# Shaping a nanobody against ribosomal protein uS9

The target was uS9, a protein of the small ribosomal subunit, from Hydrogenovibrio crunogenus. The site of interest combined helices bearing hydrophobic and acidic side chains with neighbouring, mostly polar loops.

Target sequence: MATEQYYGTGRRKNSVARVFLRAGSGKMTVNGRDVTEYFARETDLMVINQPLEATENADKFDVTITVTGGGTTGQAGAVRHGISRALVVFNEDNRSTLRQRGLLTRDARKVERKKVGLRKARRRPQFSKR

Starting nanobody (VHH): QVQLVESGGGLVQPGGSLRLSCAASGFKISAYGTTWVRQAPGKGPEWIATIGLGDITEYDDSTKGRFTISRDNAKNTLYLQMTSLKPEDTALYYCAKNRGLFFSKDLDSIDYRGPGTQVTVSS

Co-folded model of the target and the binder:
């Protein structure tokens, strides 16, 4: 009997997201709608899924989201930010992983600017080849 | 109402090839993780491969290199290309929709499956 929720807020530009995590199996709703009905673009869905993927929690939670303001791209960023903060509430050990990936800041662009050129094959983590 | 319907199974000789199809409706195959699972008579279900957001794929080690998962988002259809088939590949093959957006190898993450298509590999 789990009534425990992990709450996080997220912000991006004029968008504000309120995120509630509960133990579950990956169901995600936004403003009362299925996440894929609310966010039509695949890139927005990829953005909001990043914190769950990064912490290996993608199918361990049901996620309820309320988002307001801004356009859909800003809303997706706000949702991502809120999920990241809720995951830290769930388990503080998630903080380092999420921070390293830039998922705890409101401005994800800073993380992408710091990435070294993505075309170099030798930059790939040793994991993918070895 | 989510529906998955597999086709393309049949009898094939060892070393042969088959392409399985899974027609999906009631959800966007481009958005959810979708998975092929097989089940031989008298055995438990076995995860084969999953494709998720961004066409990211992952395969079970026993079929890696012989089986290829793919999808056609415009037709809302999932595929499994099987080559170099062996008698131990004989099973009921079914496709499944994951509950969440992220793909998962955990069979408990499946919320809908199709009835399956029989693949029999025999000389």
């Amino acid at each position: 009997m789990a009534t425990e929720q992990y709450y996080g807020t997220g912000r991006r530009k004029n968008s504000v997201a309120r995120v509630f995590l509960r133990a579950g199996s990956g169901k995600m709703t936004v403003n009362g709608r299925d996440v894929t009905e609310y966010f039509a673009r695949e890139t927005d869905l990829m953005v909001i899924n990043q914190p769950l993927e990064a912490t290996e929690n993608a199918d361990k939670f049901d996620v309820t989201i309320t988002v307001t303001g801004g356009g859909t791209t800003g809303q997706a960023g706000a949702v991502r930010h809120g999920i990241s903060r809720a995951l830290v509430v769930f388990n503080e050990d998630n903080r380092s992983t999420l921070r390293q990936r830039g998922l705890l800041t409101r401005d994800a662009r800073k993380v992408e600017r710091k990435k070294v050129g993505l075309r170099k094959a030798r930059r790939r983590p040793q994991f993918s080849k070895r | 109402q989510v529906q998955l319907v597999e086709s393309g199974g049949g009898l094939v000789q060892p070393g042969g090839s088959l392409r399985l199809s899974c027609a999906a409706s009631g959800f966007k195959i481009s958005a959810y993780g979708t998975t092929w699972v097989r089940q031989a008579p008298g055995k438990g279900p076995e995860w084969i491969a999953t494709i998720g957001l961004g066409d990211i794929t992952e395969y079970d080690d026993s079929t890696k290199g012989r089986f290829t998962i793919s999808r056609d988002n415009a037709k809302n259809t999932l595929y499994l290309q099987m080559t170099s088939l062996k008698p131990e590949d004989t099973a009921l093959y079914y496709c499944a929709k994951n509950r969440g957006l992220f793909f998962s190898k955990d069979l408990d993450s499946i919320d809908y499956r199709g009835p399956g298509t029989q693949v029999t590999v025999s000389s």

Every effect described here rests on a computed assessment of a predicted interface, so neither structures nor outcomes were measured. Each round mutated the best design so far, the baseline. Numbering runs sequentially along each chain, without an antibody scheme.

## The nanobody's CDR loops

The starting nanobody could not be placed reliably on uS9, so its residues had no assignable contacts. Round 1 made A31L in CDR1 and R99Y in CDR3, enlarging a small side chain and trading a charge for an aromatic ring. What the pair did to predicted binding was leave it about as it was. The placement stayed uncertain, and neither mutation was kept.

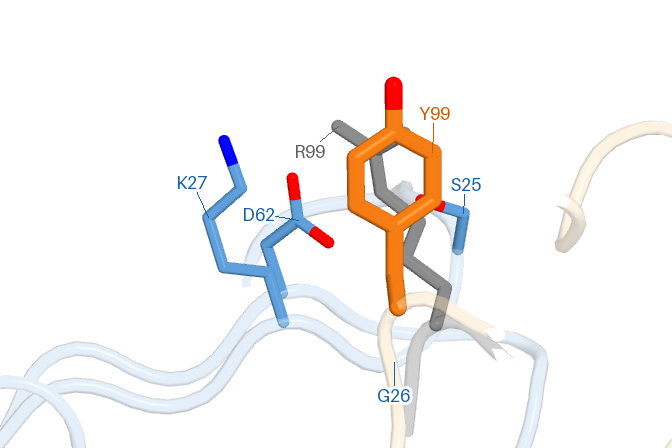
Binder mutation R99Y, with the old side chain in gray, the new one in orange, and target S25, G26, K27 and D62 in blue. Here and below, any dashes link polar atoms that lie close in one sampled model; the discussion ignores those that don't recur across predictions.

Round 2 combined S30H and Y32T in CDR1 with F102R in CDR3. Once these were made, the modelled interaction was undermined. A tyrosine and a phenylalanine had gone, but without a dependable structure I could blame neither loss.

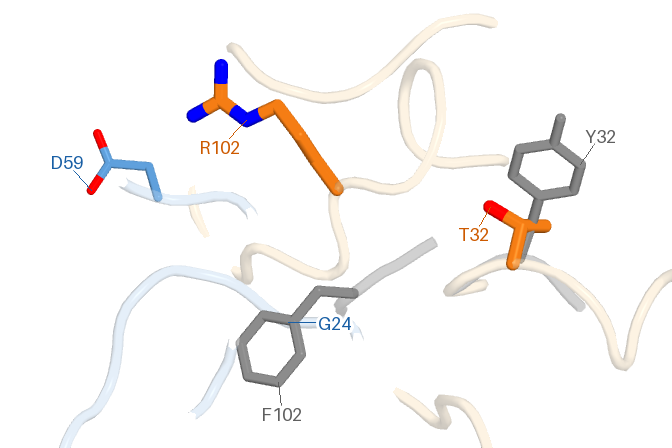
Binder F102R and Y32T with target G24 and D59, the old binder overlaid on the new pose.

Round 3 made R99Q, F102R and S104N, effectively moving a positive charge along CDR3. With these in place, the binder appeared to roughly match the baseline in the prediction, again without a settled position, and it was set aside.

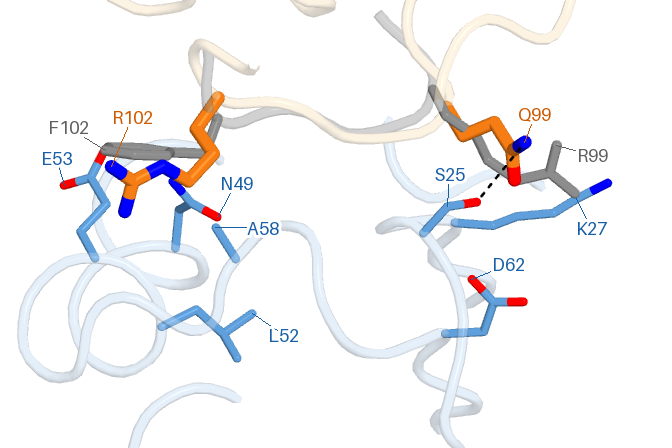
Binder F102R and R99Q with target S25, K27, N49, L52 and E53.

Round 4 tried two fairly conservative CDR3 mutations, F102L and K105R. Their predicted effect was to weaken binding, with no trustworthy contacts to explain why.

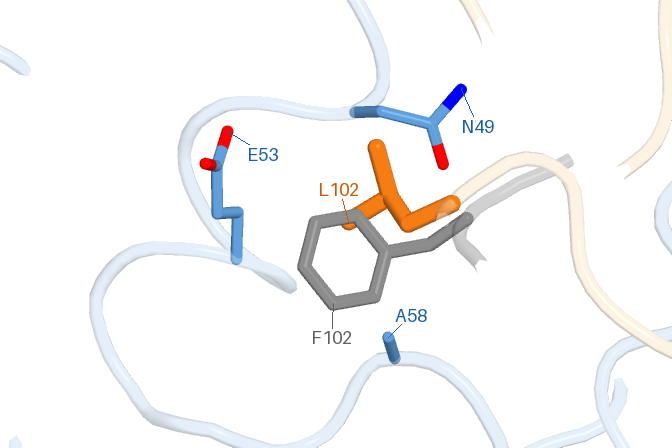
Binder F102L with target N49, E53 and A58.

In round 5, Y32S, R99Y and F103L removed two of the binder's aromatic rings and added another. Once they were made, the computed interaction suffered, and the docking remained unresolved.

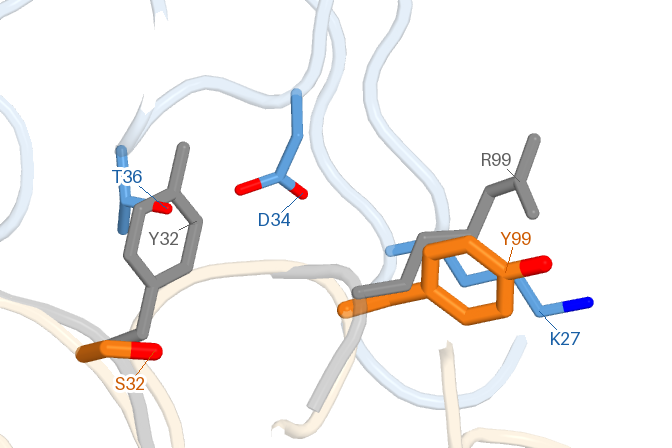
Binder R99Y and Y32S with target K27, D34 and T36, the old binder overlaid on the new pose.

Round 6 changed one residue in each CDR, through Y32T, L53Q and D106N. With these neutral, polar side chains in place, the binder was predicted to underperform the baseline. Lost hydrophobic surface was one possible cause.

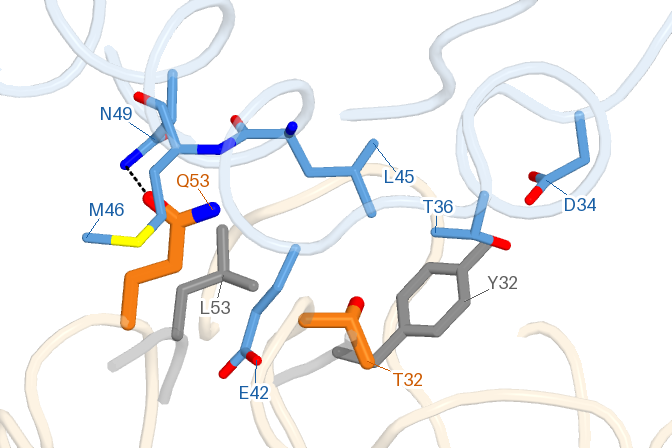
Binder L53Q and Y32T with target D34, T36, E42, L45 and M46.

Round 7 gave the nanobody three new ring-bearing side chains with S30Y, Y32H and R99W. What they did to modelled binding was weaken it, suggesting that aromatic bulk alone was not enough.

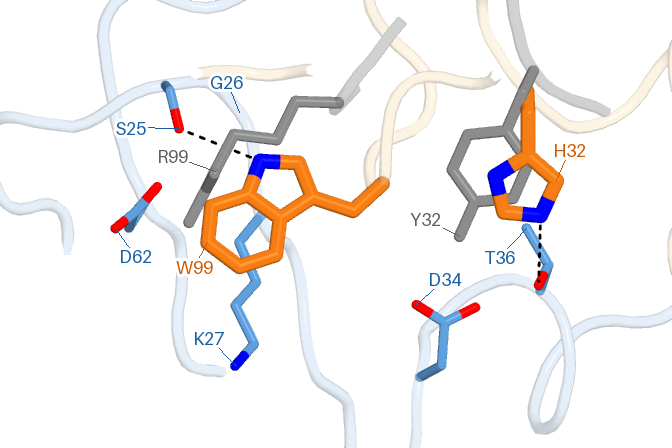
Binder R99W and Y32H with target S25, G26, K27, D34 and T36.

Round 8 paired Y32H with L53R and G54R in CDR2. Once these were introduced, the predicted interaction was poorer. Arginines might seem natural partners for an acidic surface, but no convincing complex emerged.

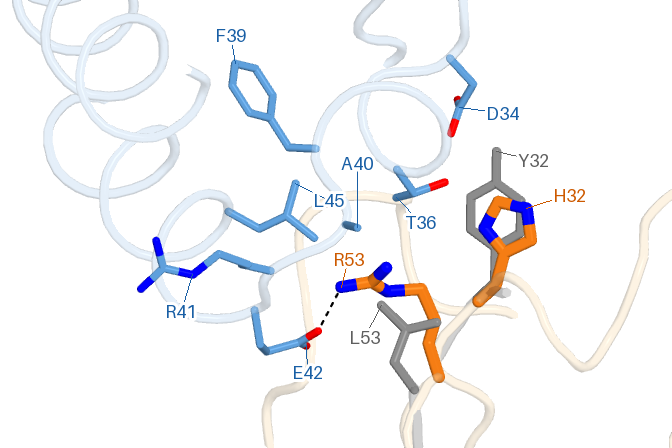
Binder L53R and Y32H with target D34, T36, R41, E42 and L45, the old binder overlaid on the new pose.

Round 9 changed two CDR3 neighbours, with R99Y and G100S. Carrying both, the binder was expected to fall short of the baseline. Its position was too uncertain to suggest a reason.

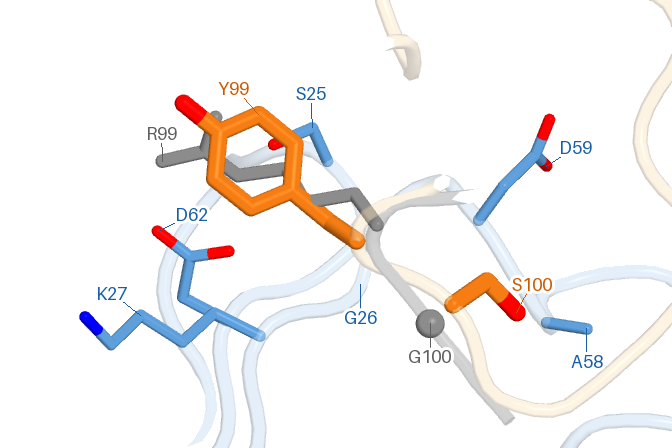
Binder R99Y and G100S with target S25, G26, K27, A58 and D59.

Round 10 made R99Q and L101S, taking a charge and a hydrophobic side chain out of CDR3. The computed effect was weaker binding, still without a defined interface.

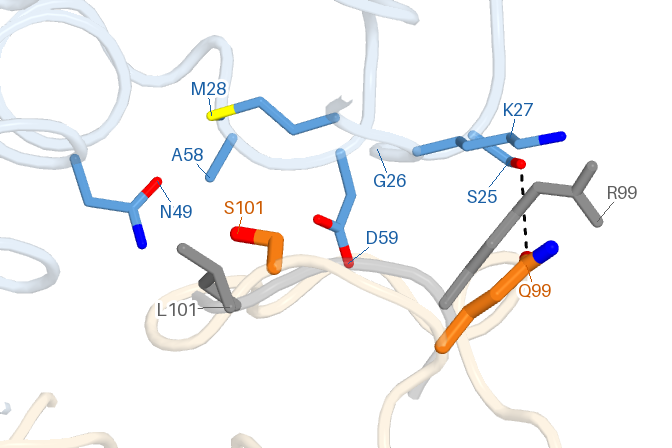
Binder L101S and R99Q with target S25, G26, K27, M28 and N49.

Round 11 combined L101G and D111E, both in CDR3. Once they were made, the modelled interaction was weakened, and the starting sequence remained the baseline. Both rounds that removed binder L101 had fared worse, hinting that the leucine was useful, though neither isolated it.

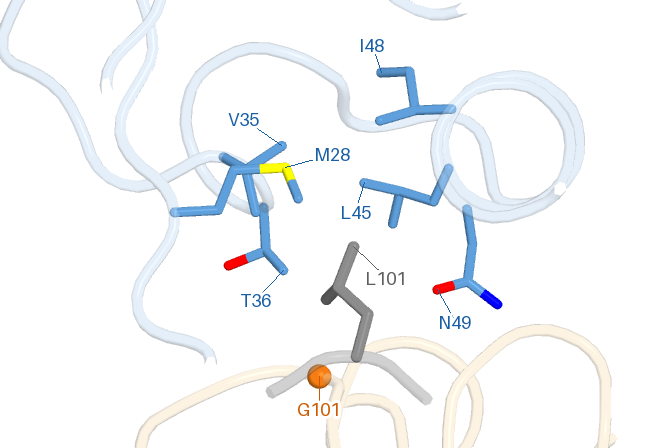
Binder L101G with target M28, V35, T36, L45, I48 and N49.

## CDR2, CDR3 and the target's helical surface

Round 12 made G52A in CDR2 with R99Y and F102L in CDR3, all at positions with no established contacts. With these in place, the binder was predicted to outbind the baseline by a wide margin, and it became the new baseline.

There was now an interface to read. Binder L102 nestled against target N49, L52, E53 and A58, and binder Y99 rested on target S25. The nanobody's A52 made no consistent contact, so any contribution was probably indirect, perhaps by restricting CDR2's backbone. R99Y and F102L had each appeared earlier without a gain, so the benefit may have depended on the combination.

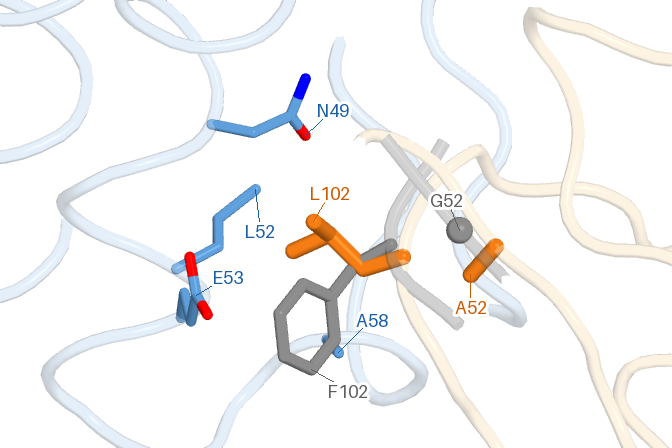
Binder F102L and G52A with target N49, L52, E53 and A58.

## The target loop at A58 and D59

Round 13 made E58D in CDR2 with F103L and D106N in CDR3. Beforehand, binder E58 had no stable partner on uS9, binder F103 grazed target A58, and binder D106 sat close to another negative charge, target D59. Once the three were made, the predicted interaction was strengthened, and all were carried forward.

Binder D58 still had no steady partner, while binder L103 and N106 only brushed target A58 and D59, respectively. Relief of charge repulsion seemed the likeliest reason, since asparagine keeps aspartate's shape without its charge, but D106N was never tested alone.

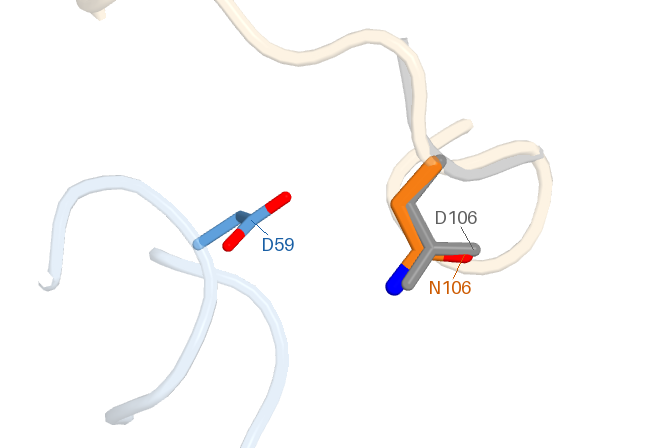
Binder D106N with target D59.

## CDR1, CDR3 and the surfaces around target T36 and G26

Round 14 made A31L and G100S. Binder A31 had lain against target T36, and binder G100 had only skimmed target S25 and G26. What the pair did to predicted binding was strengthen it, and both joined the baseline.

Binder L31 kept target T36 and also reached E42 and L45. Binder S100 settled against target G26 and hydrogen-bonded to the backbone of target A58, while binder Y99 also gained contact with G26. Broader packing and the new hydrogen bond could both have helped. These mutations had brought no gain in rounds 1 and 9, perhaps because they needed an already well-seated nanobody.

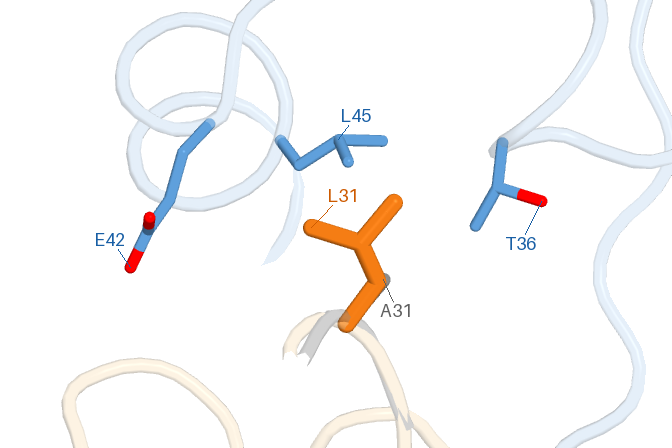
Binder A31L with target T36, E42 and L45, the old binder overlaid on the new pose.

## CDR3 between target S25 and A58

Round 15 restored three starting residues through D58E, Y99R and L102F. Binder D58 had no lasting contact, Y99 lay along target S25, G26 and K27, and binder L102 sat against target N49, L52, E53 and A58. With the reversions in place, the binder was predicted to underperform the baseline severely, and they were discarded.

Binder E58 was likewise unengaged. Binder R99 touched and hydrogen-bonded to target S25 but no longer covered G26 or K27, and binder F102 gained target M28 while losing E53. Elsewhere, binder L31 lost target E42, binder L101 lost target T36, and binder S100 lost its backbone hydrogen bond to target A58. I inferred that arginine and the bulkier phenylalanine together seated CDR3 less well, though their shares could not be separated. The retained binder A52 did not prevent the decline.

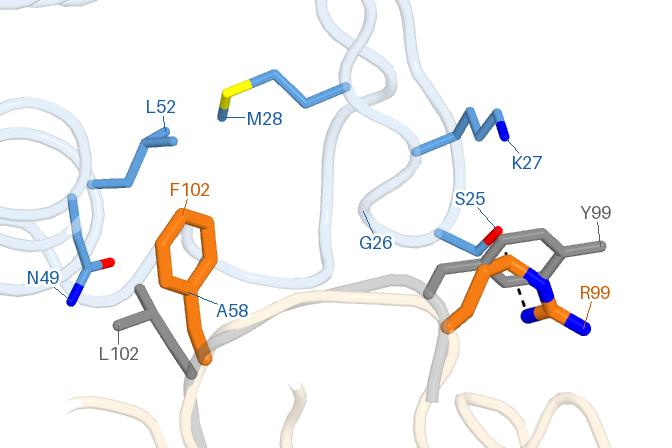
Binder L102F and Y99R with target S25, G26, K27, M28, N49, L52 and A58.

Round 16 made T57H in CDR2 and D108L in CDR3. The threonine had no regular contact with uS9, and the aspartate just reached target S25. Their effect was to leave predicted binding about where it stood, so neither was kept. Binder H57 found no steady partner, and binder L108 hydrogen-bonded to target S25 through its own backbone, an interaction that needs no leucine side chain.

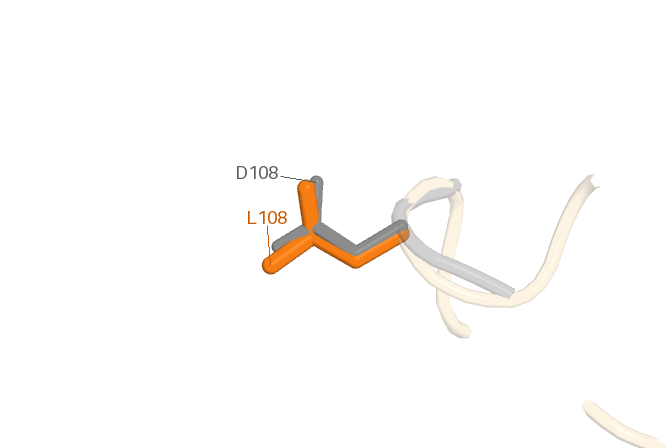
Binder D108L, with no target residue near enough to be drawn.

## The whole interface

The best design came from round 14 and carried A31L, G52A, E58D, R99Y, G100S, F102L, F103L and D106N. It was predicted to bind far better than the start, with a confidently modelled interface.

Final nanobody: QVQLVESGGGLVQPGGSLRLSCAASGFKISLYGTTWVRQAPGKGPEWIATIALGDITDYDDSTKGRFTISRDNAKNTLYLQMTSLKPEDTALYYCAKNYSLLLSKNLDSIDYRGPGTQVTVSS

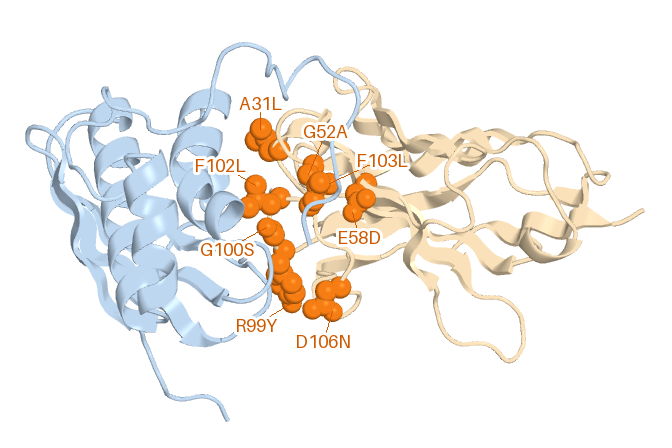
The final complex, with the target in pale blue, the binder in pale orange, and side chains that differ from the start as orange spheres.

On the target's helical surface, the predictions favored a set of binder leucines. L31 covered target T36, E42 and L45; binder L53 met target E42, L45 and M46; binder L101 lay on target V35, T36 and L45; and binder L102 fitted against target N49, L52, E53 and A58.

Along the target's loops, they favored tyrosines and small hydrogen-bonding side chains. Binder Y99 spanned target S25 to K27, binder Y32 bonded to target D34 and T36, and binder S100 and S104 bonded to the target's A58 backbone and D59, respectively.

The predictions argued against an acidic binder residue beside target D59, against pairing arginine at binder position 99 with phenylalanine at 102, and, more tentatively, against replacing binder Y32, L53 or L101. Because mutations always came in groups, the best-supported preference was the overall pattern: leucines on the helices, and uncharged partners along the loops.